# Design review: a minibinder for an oomycete DUF4145 protein

The target is a DUF4145 domain-containing protein from Oomycota.

Target sequence: MGNVSSKNGFVYSANDYQLAIEASKELEFLLETHFGAHGQGLHERVSSVETSIPVPTVRSIRYVATLRNRLIHDREMRALPDRAMFIKKFDDAMAEINIILEKRRIDAGGGQAPGECIIS

Starting binder: NPVETEAEMNRNMMMIKQAFRHIDAGRLDQARAILDQLERRRRGLSPDVRRKLDAAKENLELA

Backbone model:
Amino acid sequence: MGNVSSKNGFVYSANDYQLAIEASKELEFLLETHFGAHGQGLHERVSSVETSIPVPTVRSIRYVATLRNRLIHDREMRALPDRAMFIKKFDDAMAEINIILEKRRIDAGGGQAPGECIIS
Amino acid sequence: NPVETEAEMNRNMMMIKQAFRHIDAGRLDQARAILDQLERRRRGLSPDVRRKLDAAKENLELA
Repeated sequence: MGNVSSKNGFVYSANDYQLAIEASKELEFLLETHFGAHGQGLHERVSSVETSIPVPTVRSIRYVATLRNRLIHDREMRALPDRAMFIKKFDDAMAEINIILEKRRIDAGGGQAPGECIIS
Repeated sequence: NPVETEAEMNRNMMMIKQAFRHIDAGRLDQARAILDQLERRRRGLSPDVRRKLDAAKENLELA
């Protein structure tokens, strides 16, 4: 088995179905948890909060949603047509979401930096 | 000029949401029908609705 990569605790499965399903689930979770999104599918969740998210990020999330839906519903499609592009769109969405969340954390905490660790 | 109209915008936004629900479910013909209906009325749509219509059409092309 080749090396699987990880970023922010997300493991990029070598199986395209697993990758697409888990990427969609991750985005659904983040939108619900941090933006108050609701709905059953990822497109619906995006729609419920899209005014809170930059337009380019919405487009990246919708790309992920649509490609996952194709894998699930189109019996002729047995792999992502462009795995690298799928990962790029997912990574772009995750990066922007993390930027938004980090900014919220800084603004809420008054800019407090991580404390110096006591190391023996 | 009379408000064109929060109610109409809300209905059109709900139609776009329904098109995305159809895309989520793989019902592409139904999504297309909704988006074609909105496209026929494009001139009367607000810029925000037009932008969302274009996004839905883009995703239907991917689907």

Every structure and binding outcome here is a computed prediction, not a measurement.

## 1. K17N and D24Y

In the binder's first helix, Lys17 rests against target Ser47, while Asp24 lies against target Gly41 and His43 and hydrogen-bonds to Asn69. With both swapped, predicted affinity falls and the model finds no reliable pose. A bulky tyrosine may not fit Asp24's polar niche, but either swap could be responsible. The starting design remains the incumbent.

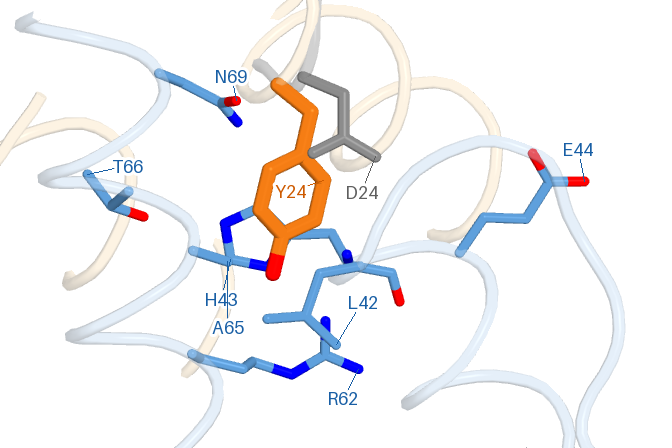
D24Y overlaid on the incumbent's pose near target His43, Glu44 and Asn69, with the old side chain gray, the new one orange and target residues blue. Dashes in these pictures mark polar contacts in a single prediction; the text goes by what most predictions agree on, which may be fewer bonds.

## 2. I16V

Binder Ile16, in the first helix, has no consistent contact with the target. Shortening it leaves predicted affinity about the same. Valine stays out of the interface too, which probably explains the indifference, although binder Asn59 slips off target Arg62. The swap is not kept.

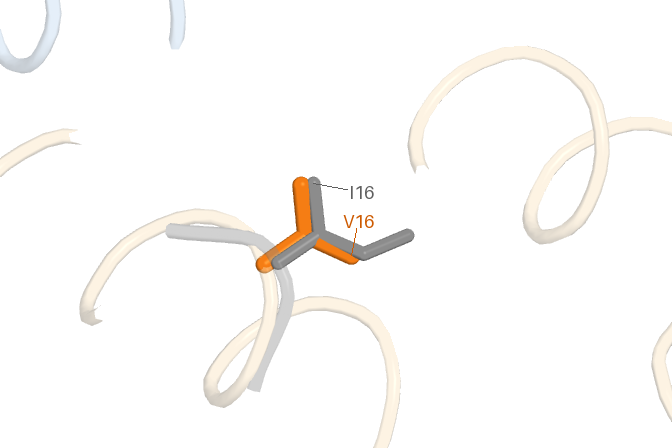
I16V, with no target residue near enough to draw.

## 3. F20G

Binder Phe20 sets its ring against target His43 and Arg62 from the first helix. Predicted affinity falls with glycine, and the swap is dropped. No dependable binding mode emerges, plausibly because glycine removes that packing surface and also weakens helices.

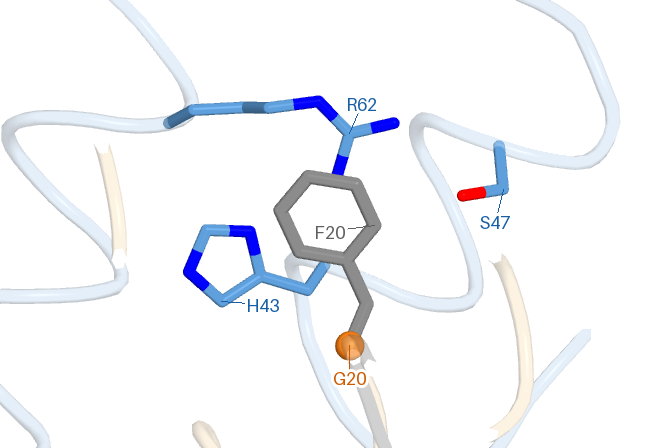
F20G overlaid on the incumbent's pose, beside target His43, Ser47 and Arg62.

## 4. F20T

This step replaces the same ring, which meets target His43 and Arg62, with threonine. Predicted affinity falls, so Phe20 stays. The pose is uncertain, and a short, branched side chain likely cannot cover what the ring does.

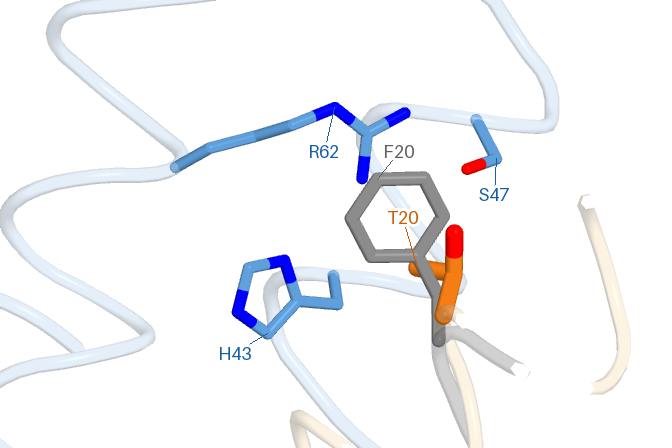
F20T beside target His43, Ser47 and Arg62.

## 5. I23P and A63S

Binder Ile23 contacts target His43 from the first helix, and Ala63, at the binder's C-terminus, only grazes target Thr66 and Arg70. The pair makes predicted affinity fall and is discarded. The model cannot place this variant with confidence. Proline disrupting the helix is the natural suspect, though neither swap is tested alone.

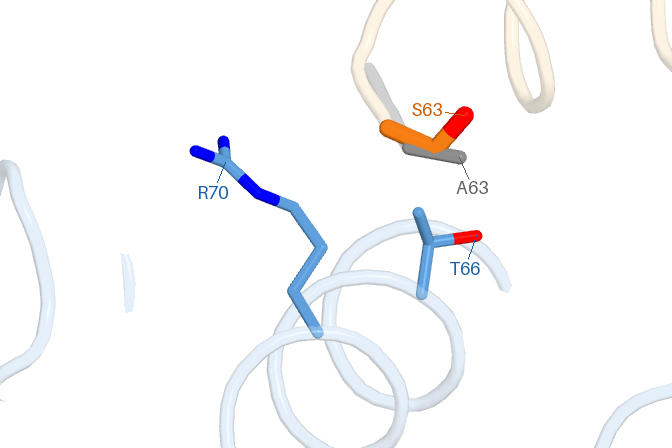
A63S overlaid on the incumbent's pose, beside target Thr66 and Arg70.

## 6. A25R

Binder Ala25, in the first helix, just brushes target His73. With arginine there, predicted affinity rises. Arg25 forms a salt bridge with target Glu44, while binder Asn59 loses its packing against target His43 and Arg62. The long, positive side chain probably helps by reaching an acid that alanine cannot. This variant becomes the incumbent.

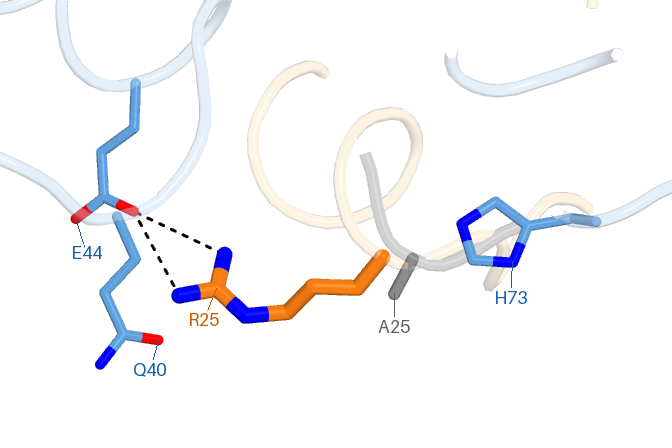
A25R with target Gln40, Glu44 and His73.

## 7. N59D

Binder Asn59, in the third helix, hydrogen-bonds to target Thr66. Predicted affinity holds roughly steady with aspartate. Asp59 trades that bond for a salt bridge to target Arg59, and binder Ile23 gains contact with target Asn69. However, binder Asp24 and Leu62 lose their hydrogen bonds to target Asn69 and Arg70, respectively. Gains and losses seem to cancel, and Asn59 stays.

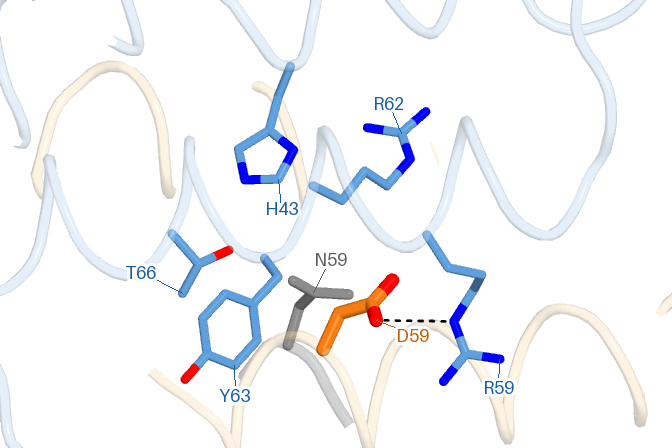
N59D among target His43, Arg59, Arg62, Tyr63 and Thr66.

## 8. F20G with Arg25 present

Glycine again replaces binder Phe20, which still leans on target His43 and Arg62. Predicted affinity falls sharply, with no trustworthy pose. Arg25's salt bridge apparently cannot make up for the missing ring, and the incumbent stands.

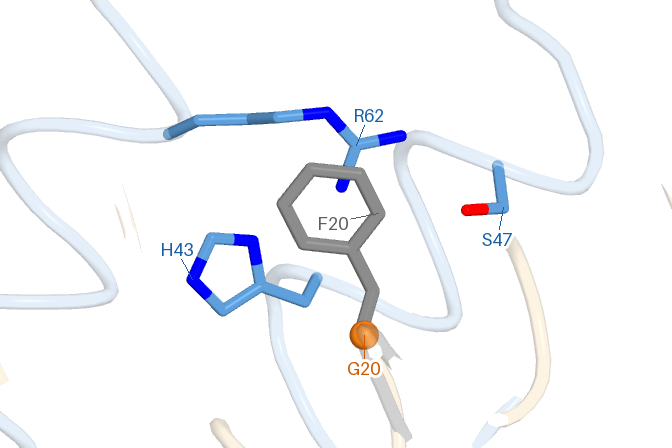
F20G overlaid on the incumbent's pose, near target His43, Ser47 and Arg62.

## 9. F20Y

This swap adds a hydroxyl to the binder ring that sits against target His43 and Arg62. Predicted affinity rises markedly. Tyr20 keeps both contacts, and more appear elsewhere. Binder Ile23 meets target Thr66 and forms a backbone hydrogen bond with Asn69, while binder Asn59 hydrogen-bonds to the backbone of target Arg62.

Tyrosine may seat the binder better by offering a flat face with a polar edge to this polar site, though no bond from the hydroxyl itself is evident. The new incumbent carries Tyr20 and Arg25.

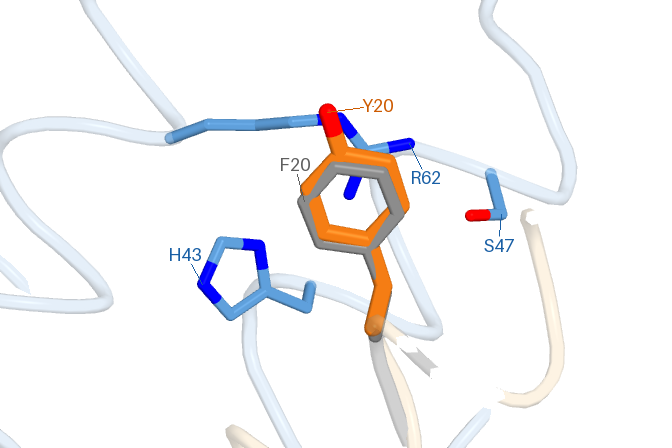
F20Y beside target His43, Ser47 and Arg62.

## 10. K17R

Binder Lys17 touches target Ser47, and arginine preserves its charge. Predicted affinity falls. Arg17 keeps the Ser47 contact and even adds a salt bridge to target Glu50, so the contacts do not explain the loss. Lysine is retained.

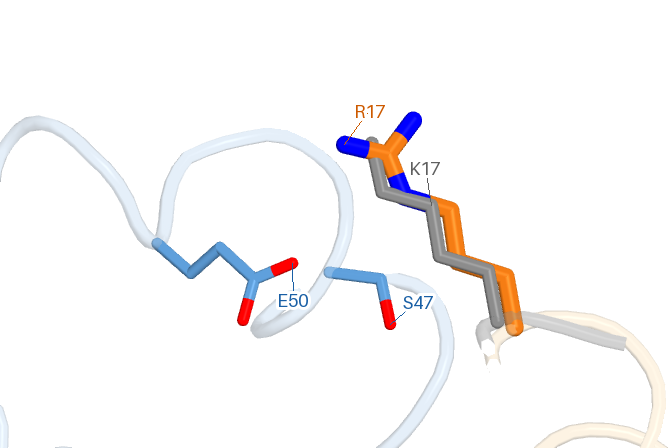
K17R with target Ser47 and Glu50.

## 11. Y20K

Lysine takes the place of binder Tyr20, which lies against target His43 and Arg62. Predicted affinity falls steeply, and the swap is rejected. The model settles on no convincing pose. Lysine lacks a ring and would probably bring positive charge close to target Arg62.

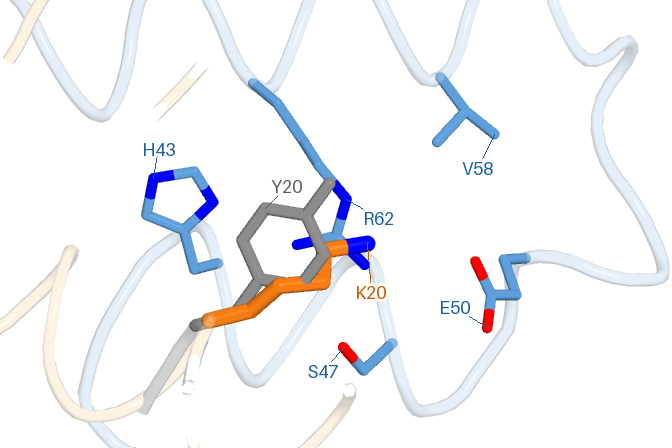
Y20K overlaid on the incumbent's pose, among target His43, Ser47, Glu50, Val58 and Arg62.

## 12. Y20L

Leucine puts a nonpolar, aliphatic side chain where binder Tyr20 meets target His43 and Arg62. The result is a large fall in predicted affinity, again without a reliable pose, so Tyr20 stays. Hydrophobicity alone seems insufficient. Every variant here fits a need for an aromatic ring, which can stack against histidine and arginine.

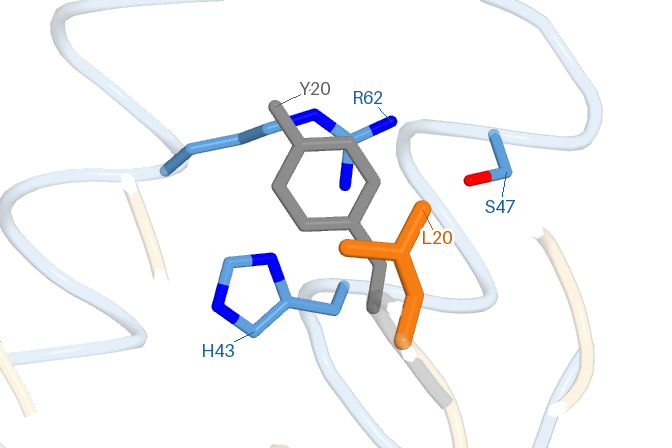
Y20L beside target His43, Ser47 and Arg62.

## 13. R21A

Binder Arg21, in the first helix, both packs against target Glu44 and forms a salt bridge with it. Alanine leaves predicted affinity essentially unchanged. Ala21 still touches Glu44, and the lost bridge may be dispensable because binder Arg25 pairs with the same acid. The incumbent keeps Arg21.

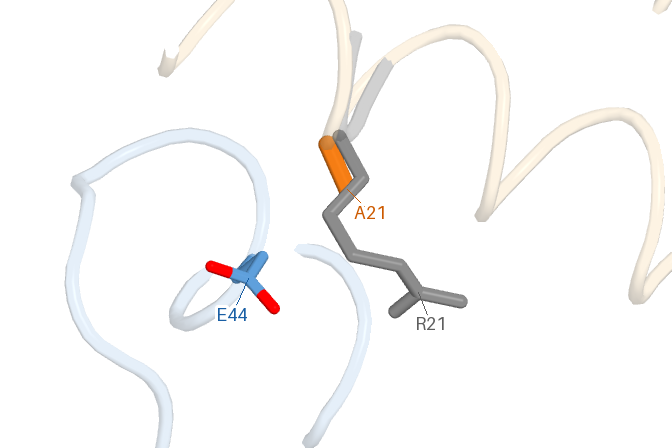
R21A beside target Glu44.

## 14. I23K and K52R

Binder Ile23 now contacts target His43 and Thr66 and has a backbone hydrogen bond with Asn69. Binder Lys52, in the third helix, only skims target Glu50. Swapping both makes predicted affinity fall heavily, and neither swap is kept. No credible pose remains. A charge may be unwelcome at the packed position 23, but its effect cannot be separated from that of K52R.

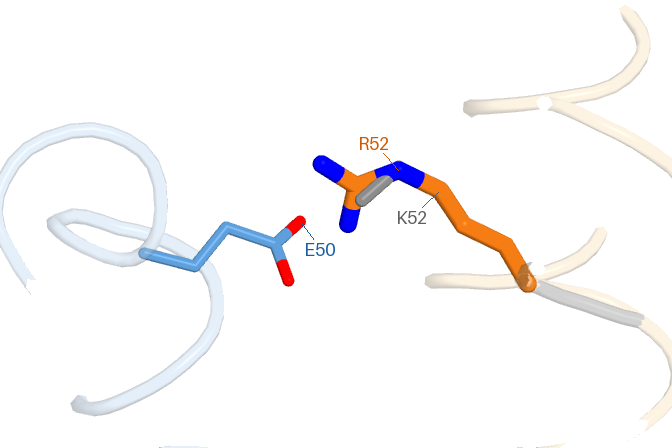
K52R overlaid on the incumbent's pose, beside target Glu50.

## 15. D24Q and R25E

Binder Asp24 nestles against target Gly41 and His43 and hydrogen-bonds to the backbone of His43 and Glu44, despite lying near Glu44's negative charge. Binder Arg25 makes its salt bridge to Glu44. Predicted affinity falls a long way with the two swaps, leaving the pose unresolved and the incumbent in place. Glu25 would likely repel target Glu44, and the longer Gln24 may miss the backbone bonds. Either or both could matter.

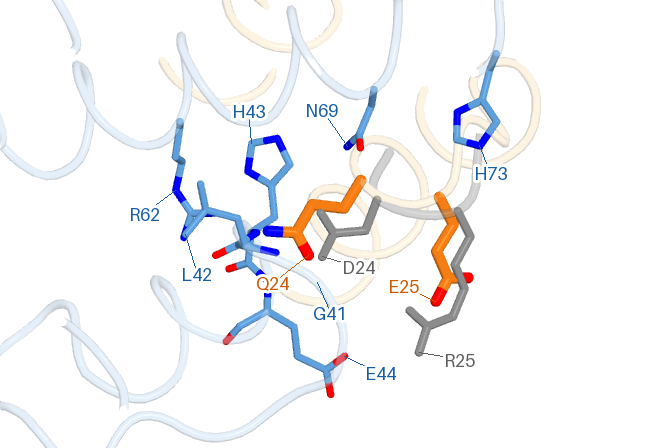
D24Q and R25E overlaid on the incumbent's pose, near target Gly41, His43, Glu44 and Asn69.

## 16. I23M and A55D

Binder Ile23 engages target His43, Thr66 and Asn69, whereas Ala55, in the third helix, has no lasting target contact. With both swapped, predicted affinity rises, and the pair is carried forward.

Asp55 lies against target Arg59 and forms a salt bridge with it, while Met23 only grazes target His43 and Asn69. Binder Arg51 gains packing against target Val55 but comes near the like charge of Arg59. Binder Asn59 loses its packing and hydrogen bond with target Arg62. The new salt bridge is a plausible source of the gain, although this step isolates neither swap.

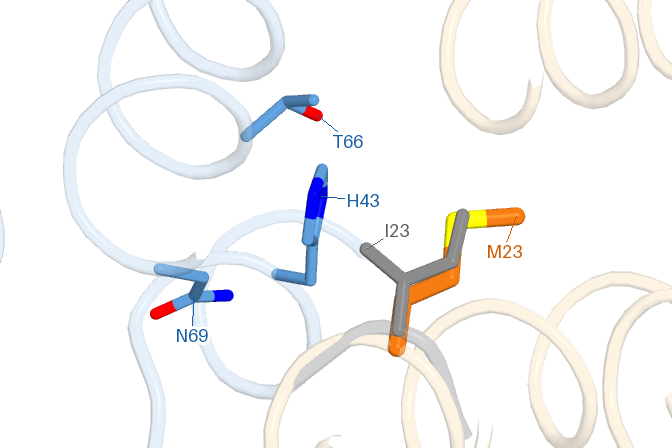
I23M with target His43, Thr66 and Asn69.

## The resulting design

The best design overall combines F20Y, I23M, A25R and A55D. Its predicted affinity is far above that of the start, and its interface is modelled with confidence.

Final binder: NPVETEAEMNRNMMMIKQAYRHMDRGRLDQARAILDQLERRRRGLSPDVRRKLDDAKENLELA

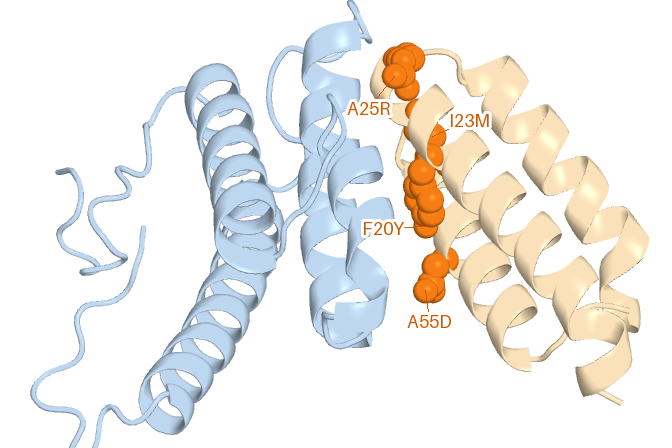
The whole final complex, with the target pale blue, the binder pale orange and side chains that differ from the start as orange spheres.

## What this target wants

Above all, the predictions favor an aromatic ring at binder position 20 against target His43 and Arg62, with tyrosine ahead of phenylalanine. They also favor arginine at binder position 25, opposite target Glu44. Aspartate at binder position 55 complements target Arg59, though its support comes only from a double swap with Met23.

Around these, the best model has binder Asp24 hydrogen-bonded to target Asn69 and the His43–Glu44 backbone. Binder Lys17 rests on target Ser47, Lys52 pairs with target Glu50, and Asn59 bonds to target Thr66. Binder Leu62 supplies nonpolar packing against target Tyr63 and Leu67. Valine at binder position 16, alanine at 21 and aspartate at 59 each appear tolerated.

The predictions argue against glycine, threonine, lysine or leucine at binder position 20, and against arginine at 17. Proline or lysine at 23, tyrosine or glutamine at 24 and glutamate at 25 are suspect, but only from paired swaps. An extra salt bridge does not by itself guarantee higher predicted affinity.